Researcher: A tyrosine stands out from a target helix, with acidic residues to one side and an arginine to the other. The target is a bacteriophage T5 Orf172 DNA-binding domain-containing protein from Caudoviricetes, possibly just one domain of it, and the design is an 87-residue minibinder.

Target sequence: MYIYVIGPKTGPQKIGITNNLKHRLRAIQTGNPDKLFVHHFEEIDASRVRLLEKKIHHELVHKRLKGEWFDLTIEEAIDFVIYFRIRYEDDPLLGI

Starting binder: QNLTVGQRIRGFLPFIKDPELRPLVDDVMEKAAGVDLDAMSLDEIEDLLVGIVDGSSKASPKVKRTVKRMIKAKIEHLKRVEEAARQ

The predicted pose of the binder on its target:
Amino acid sequence: MYIYVIGPKTGPQKIGITNNLKHRLRAIQTGNPDKLFVHHFEEIDASRVRLLEKKIHHELVHKRLKGEWFDLTIEEAIDFVIYFRIRYEDDPLLGI
Amino acid sequence: QNLTVGQRIRGFLPFIKDPELRPLVDDVMEKAAGVDLDAMSLDEIEDLLVGIVDGSSKASPKVKRTVKRMIKAKIEHLKRVEEAARQ
């Protein structure tokens, strides 16, 4: 299972989970006029990935635009994913 | 987008705001402050920052391990960006 950052070169970024990055990118692209890219992905154990996504989305509620789209630059979105992934691995109470 | 490698690394470190990690992260930022990271390879930058972490008196071994993992993950991301740019 993957956690990902998908979005345009400039503008809001989507943070989500999938078992297939290629299929997810195509699905998201269908509803979006801008060319989208997978800017980052990390493979996460499927038993933990949903809780990690929920934690990241919770921390980003003040940046949420619509659905799972966030008012973040590409670099900010990547840094959030890297940071919370490492904290989740090192602090079971954060993840559980 | 228009950020240099050094700017991306310097932007990541302040992002780590955990009170448990902050004294070590601040020590890394202070000791690396005058270094021209853009004159270095990503491997050299990793060695510099990990060396500062390992030598710091500001953190337990557990905190050092956590911060090193974050630094290494950021460096790995930047290596992928460099590789993609060459392709």
């Amino acid at each position: 299972m993957y956690i990902y950052v998908i979005g345009p070169k400039t503008g809001p970024q989507k943070i989500g989970i999938t078992n297939n990055l290629k299929h997810r990118l195509r699905a998201i692209q269908t509803g979006n006029p801008d060319k989208l890219f997978v800017h980052h992905f990390e493979e996460i154990d499927a038993s933990r990935v949903r809780l990690l996504e929920k934690k990241i989305h919770h921390e980003l509620v003040h940046k949420r635009l619509k659905g799972e789209w966030f008012d973040l630059t590409i670099e900010e979105a990547i840094d959030f994913v890297i940071y919370f992934r490492i904290r989740y691995e090192d602090d079971p109470l954060l993840g559980i | 987008q228009n950020l240099t490698v050094g700017q991306r690394i310097r932007g990541f470190l302040p992002f780590i705001k955990d009170p448990e990690l902050r004294p070590l992260v601040d020590d890394v930022m202070e000791k690396a402050a005058g270094v021209d990271l853009d004159a270095m390879s990503l491997d050299e930058i990793e060695d510099l920052l990990v060396g500062i972490v390992d030598g710091s008196s500001k953190a337990s071994p557990k905190v050092k391990r956590t911060v090193k993992r974050m630094i290494k993950a950021k460096i790995e991301h930047l290596k992928r960006v460099e590789e993609a740019a060459r392709q």

How do they meet?

Modeller: The complexes are computed models, so every structure and outcome here is a prediction, not a measurement. That tyrosine is target Y83, surrounded by binder F15, I16, D18 and M70. The binder's first helix, the following loop and its fourth helix cover the target from about E75 to D90.

Researcher: The first trial pairs K62F with R69Y in the binder's fourth helix. K62 has no lasting target contact, while R69 rests on target I86 and forms a salt bridge with D90.

Modeller: The pair is predicted to be harmful and is dropped. Y69 keeps I86 but loses D90, which F62 only grazes. Losing that polar link may matter even though binder R65 picks up D90, but neither substitution is isolated.

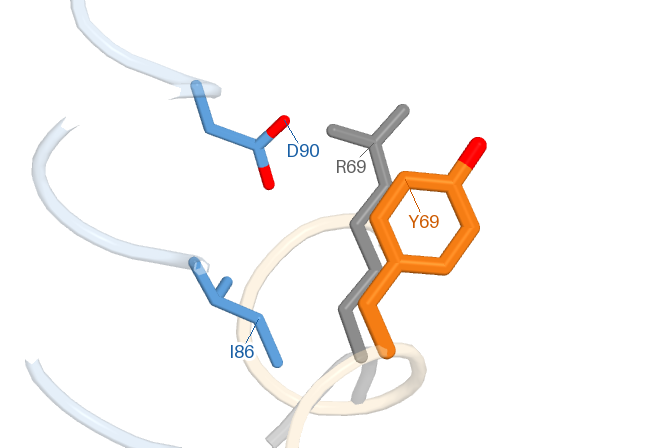
R69Y beside target I86 and D90, with the old side chain gray, the new one orange and target residues blue. Dashes in these pictures mark polar contacts in a single prediction; the text follows the consensus of the predictions, so the two can differ.

Researcher: What about F15I with M70W? F15, in the first helix, touches target D79, F80 and Y83, and M70, in the fourth, touches Y83, I86 and R87.

Modeller: Together they are predicted to be tolerated, without gain, so the starting design stays. I15 keeps D79 and F80, and W70 keeps only Y83. One substitution could be offsetting the other.

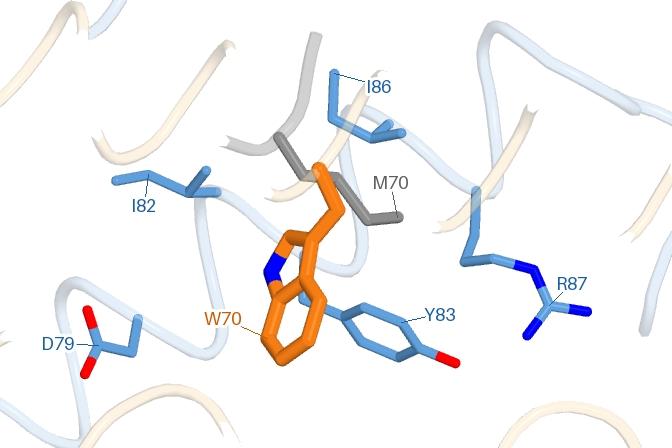
M70W with target D79, I82, Y83, I86 and R87.

Researcher: And V81A? This valine lies late in the fourth helix and has no regular partner on the target.

Modeller: This variant is expected to be a stronger binder and becomes the best design so far. A81 makes no steady contact either, so its contacts don't explain the gain. Alanine's greater preference for helices may contribute.

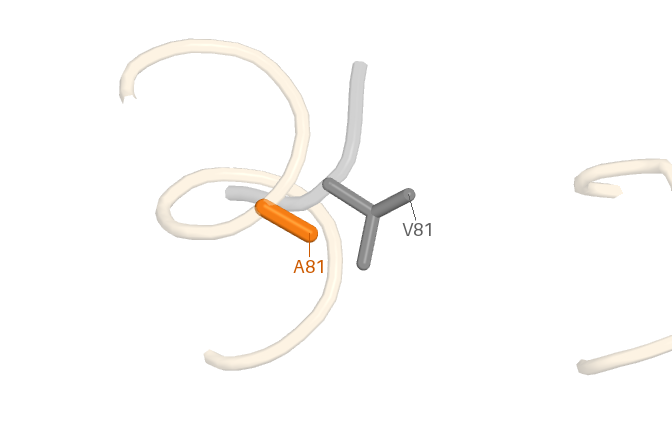
V81A, with no target residue near enough to draw.

Researcher: On that background, what does L21F do? L21, in the second helix, just brushes target R87.

Modeller: It is predicted to be harmless, but is not kept. F21 lies more fully against R87, while binder E20 loses a salt bridge to that arginine and binder D18 stops packing against Y83. The changes may cancel.

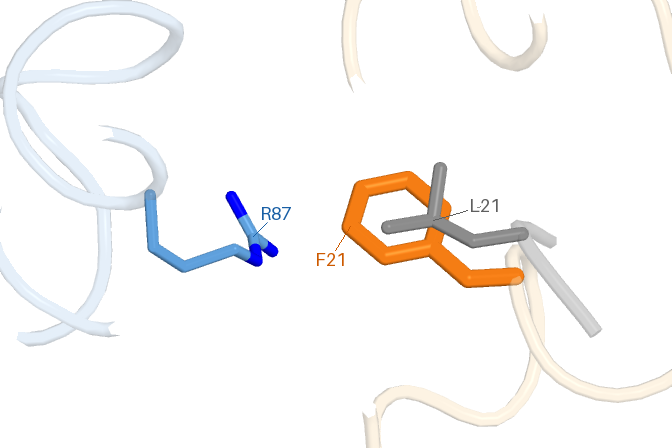
L21F next to target R87.

Researcher: Next is K62M with K74R. K62 has no stable partner, while K74, also in the fourth helix, forms salt bridges with target E75 and D79.

Modeller: The result is expected to be a weaker binder, so both lysines stay. R74 preserves the bridges and adds target I82, and M62 remains unengaged. These contacts offer no clear reason for the decline.

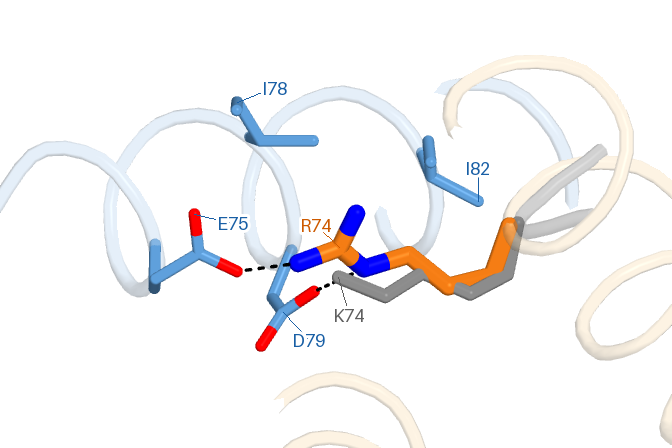
K74R among target E75, I78, D79 and I82.

Researcher: Binder D18, in the loop, lies against target Y83 and R87, hydrogen bonding to the first and pairing its charge with the second. How does D18F fare?

Modeller: It is predicted to be damaging and is discarded. F18 contacts Y83, F84 and R87 and has a backbone hydrogen bond with Y83. Farther away, however, binder H77 and R80 lose hydrogen bonds to target H40 and F41, suggesting that the bulky ring shifts how the binder sits.

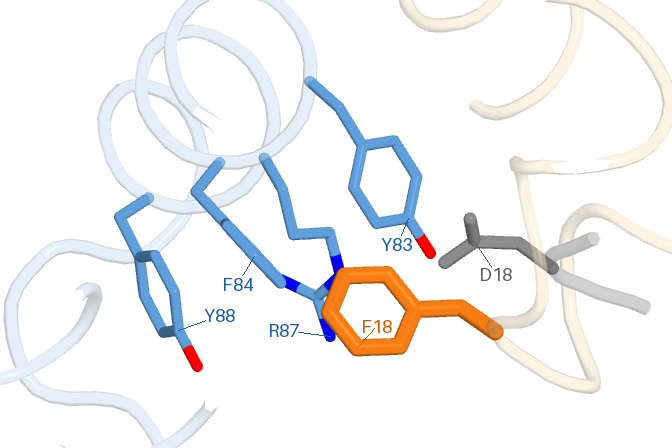
D18F with target Y83, F84, R87 and Y88.

Researcher: What of R65K with K72R? Neither fourth-helix residue consistently reaches the target in the best design so far.

Modeller: These are predicted to be harmless, with no benefit to carry forward. Neither new side chain engages the target, and both retain a positive charge, which probably explains why so little changes.

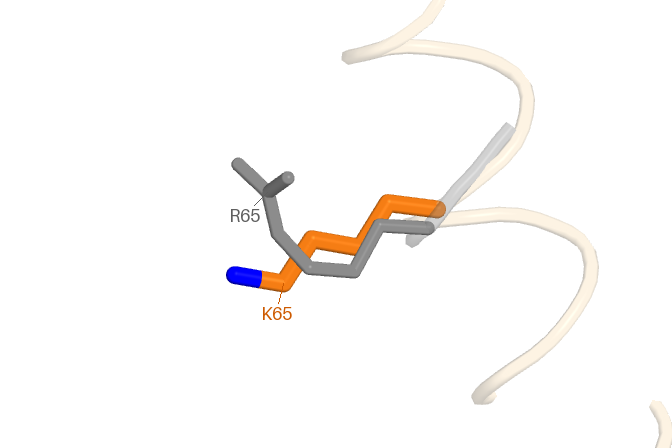
R65K, with no target residue within drawing range.

Researcher: What happens with M70I alone, replacing the methionine that spans target Y83, I86 and R87?

Modeller: That design is expected to be a far weaker binder, so methionine stays. I70 loses R87, binder F15 and D18 stop packing against Y83, and binder F12 leaves target I82. Since tryptophan also lost R87 in a tolerated pair, the likelier problem is isoleucine's branching near the backbone, which may unsettle the helix and neighbouring contacts.

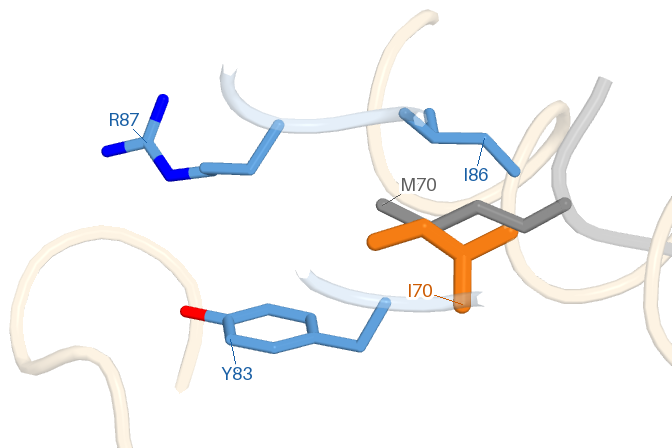
M70I facing target Y83, I86 and R87.

Researcher: And F15L, where the binder's ring lies across target D79, F80 and Y83?

Modeller: F15L is predicted to be advantageous and joins V81A in the best design so far. L15 holds D79 and F80 but releases Y83, and binder D18's hydrogen bond with Y83 becomes a backbone one. A smaller residue may let the loop settle more comfortably, although the contacts show no obvious gain.

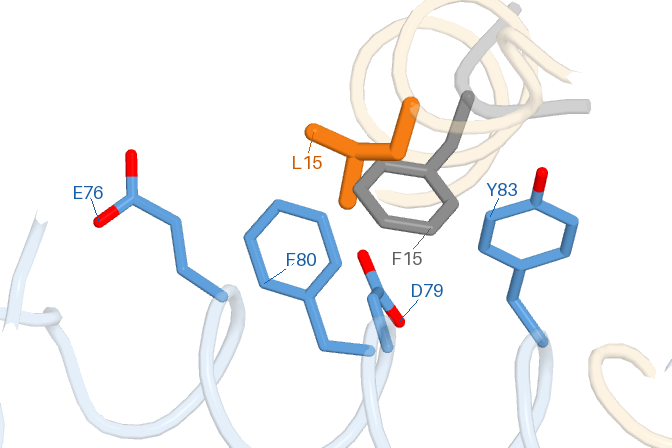
F15L with target E76, D79, F80 and Y83.

Researcher: D18 now has that backbone bond and its salt bridge to target R87. What does D18N do?

Modeller: Though similar in size, asparagine is predicted to be harmful and is not adopted. N18 merely rests against R87. Losing the hydrogen bond and the charge pairing together may leave the loop poorly anchored.

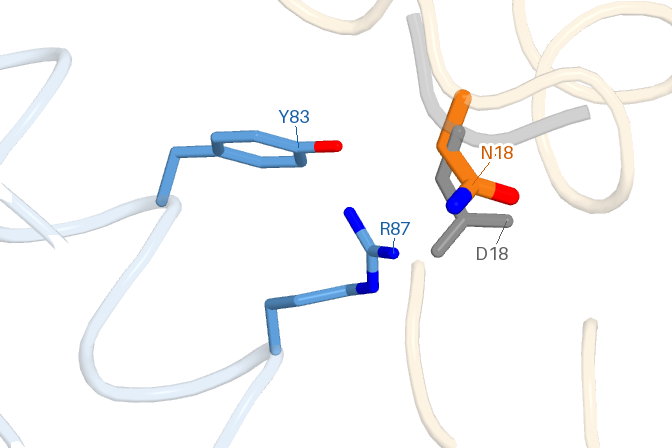
D18N beside target Y83 and R87.

Researcher: Consider I16Q with K74V. Loop residue I16 touches target Y83, and K74 bridges to E75 and D79.

Modeller: This combination is expected to be a weaker binder and is set aside. Q16 still touches Y83, but V74 loses the salt bridges and only skims target I82, and D18's backbone bond disappears. Removing a positive charge beside the acids is a plausible cause, even with binder R8 now reaching D79, but I16Q may share the blame.

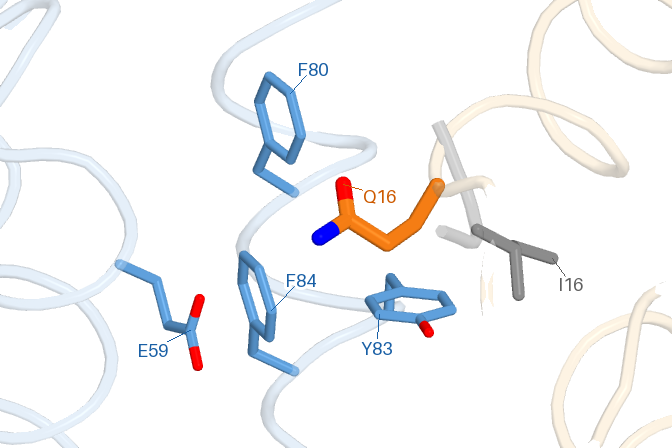
I16Q with target E59, F80, Y83 and F84.

Researcher: How about Q1N with D18Y? Q1, at the binder's tip, has no persistent contact at this point, while D18 holds target Y83 and R87.

Modeller: The pair is predicted to be damaging, and neither is kept. N1 stays free. Y18 lies against Y83, F84 and R87 without the hydrogen bond or salt bridge. Taken with D18F, this suggests that a large ring suits the position poorly.

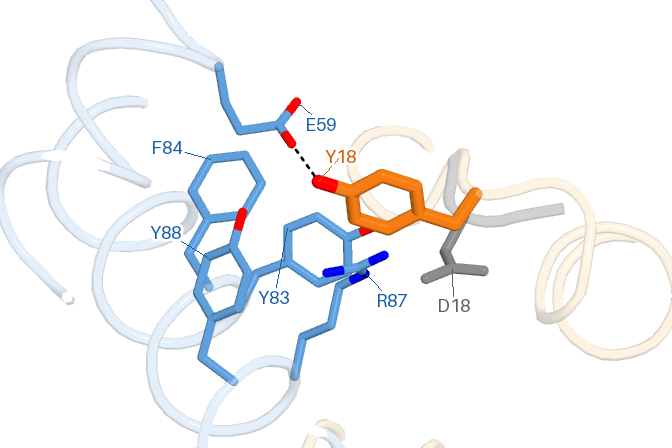
D18Y near target Y83, F84, R87 and Y88.

Researcher: R8, in the binder's first helix, leans on target E75. What follows from R8D?

Modeller: Reversing the charge is predicted to be harmful, so arginine remains. D8 sits near target D79, where the like charges probably repel, and binder D18 loses its backbone bond with Y83.

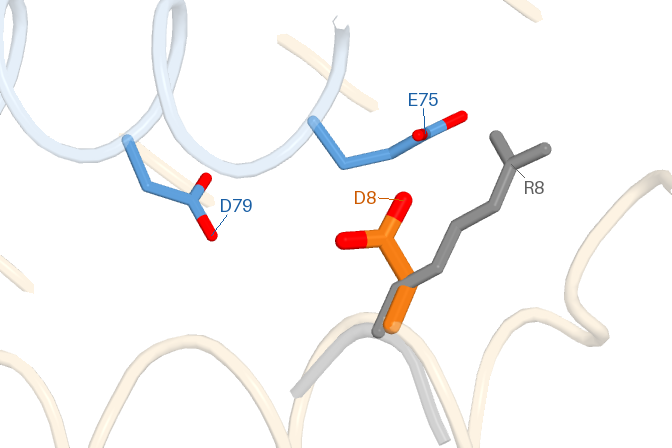
R8D with target E75 and D79.

Researcher: Then L15R with K69 in place of arginine, R69K? L15 touches target D79 and F80. R69 touches I86 and bridges to D90, with target R85 nearby.

Modeller: Together they are predicted to be helpful, and both enter the best design so far. R15 keeps leucine's contacts, reaches target E76 and forms a salt bridge with D79. K69 retains I86 and D90 without the close approach to positively charged R85. Binder H77 also gains contact with H40, and R80 a hydrogen bond to F41. Better charge matching at either position could be responsible.

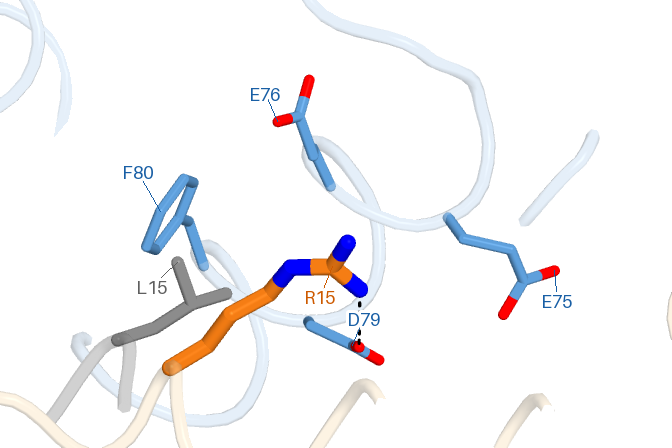
L15R among target E75, E76, D79 and F80.

Researcher: What about P14K with D18S? P14, in the first helix, has no steady partner. D18 lies against target Y83 and R87, with its backbone bond and salt bridge.

Modeller: The pair is predicted to be tolerated, but is not carried forward. K14 finds no partner, and S18 keeps only the backbone bond with Y83. A small residue preserving that bond may suffice, unless P14K is masking a cost.

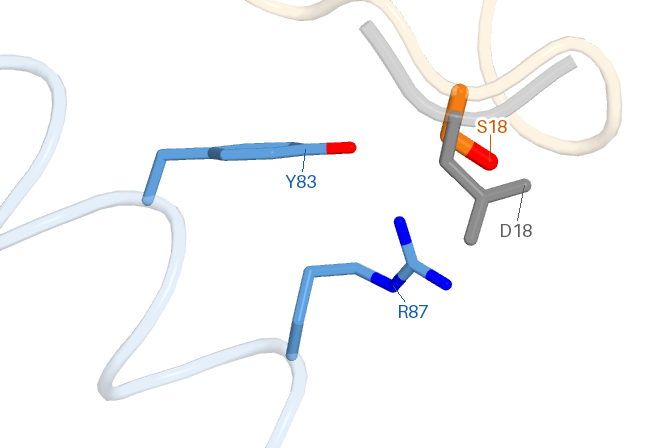
D18S next to target Y83 and R87.

Researcher: F12, in the binder's first helix, sits on target D79 and I82. How does F12Y compare?

Modeller: The tyrosine variant is expected to be a weaker binder, so F12 stays. Y12 touches the same residues, while binder D18 stops packing against R87. The hydroxyl may be awkward to bury, but the contacts leave the cause uncertain.

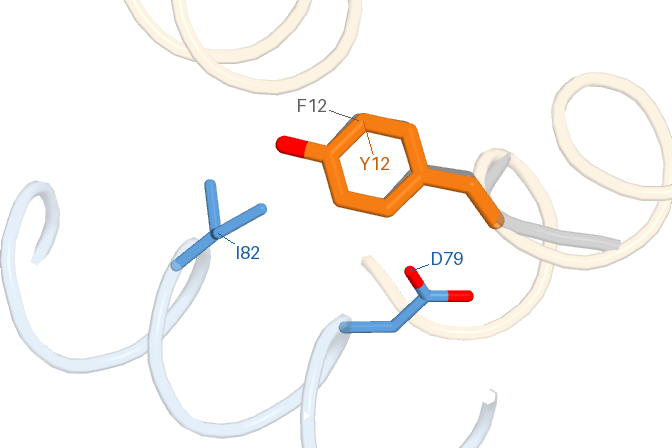
F12Y against target D79 and I82.

Researcher: And K69N, where the lysine touches target I86 and pairs with D90?

Modeller: It is predicted to be harmless, with no advantage, so lysine remains. N69 keeps I86 and hydrogen bonds to D90, while binder K62 gains a salt bridge with target D91. A neutral polar link to D90 seems adequate, perhaps helped by that new bridge.

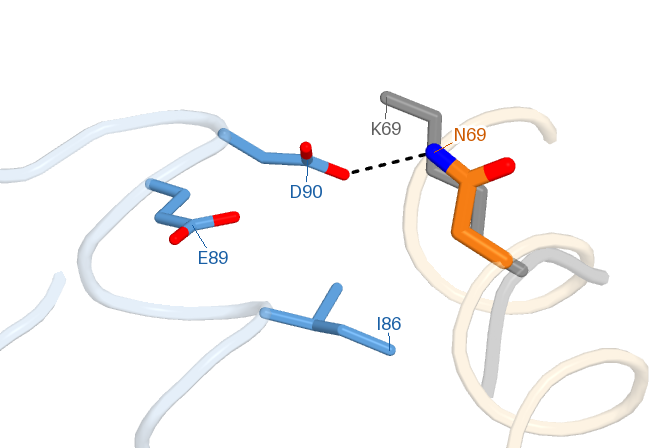
K69N with target I86, E89 and D90.

Researcher: Which design comes out best overall?

Modeller: The one carrying F15R, R69K and V81A. It is expected to be a far stronger binder than the starting design, and its interface is predicted with confidence.

Final binder: QNLTVGQRIRGFLPRIKDPELRPLVDDVMEKAAGVDLDAMSLDEIEDLLVGIVDGSSKASPKVKRTVKKMIKAKIEHLKRAEEAARQ

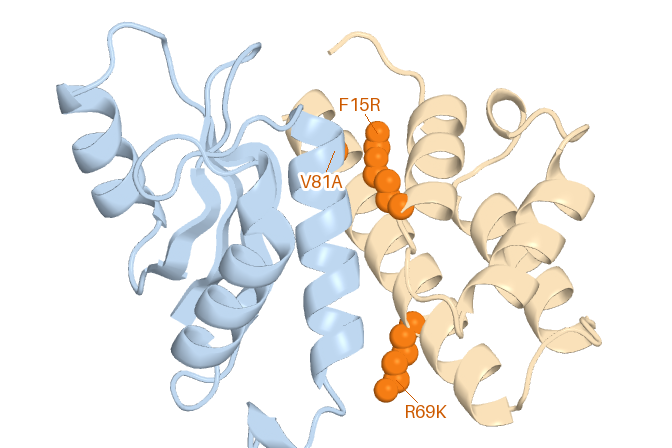
The whole final complex, with the target pale blue, the binder pale orange and the substitutions F15R, R69K and V81A as orange spheres.

Researcher: So what does this target want from a binder?

Modeller: The predictions favor a hydrophobic centre, with binder F12 on target I82, I16 on Y83 and an unbranched M70 across Y83, I86 and R87. Beside it, they favor positive side chains at binder positions 8, 15 and 74, facing the acidic patch of E75, E76 and D79, although the evidence for charge at 15 and 74 comes from paired substitutions.

They also favor a small residue at 18 that preserves the backbone bond with Y83, a polar residue at 69 that reaches D90, and alanine at 81, outside the contacts. Binder H77 and R80 extend the modelled interface to target H40 and F41, but no trial varies them.

The predictions argue most strongly against isoleucine at 70. They also disfavor aspartate at 8, tyrosine at 12, and asparagine or an aromatic ring at 18. With less certainty, they discourage replacing K74 or putting tyrosine at 69.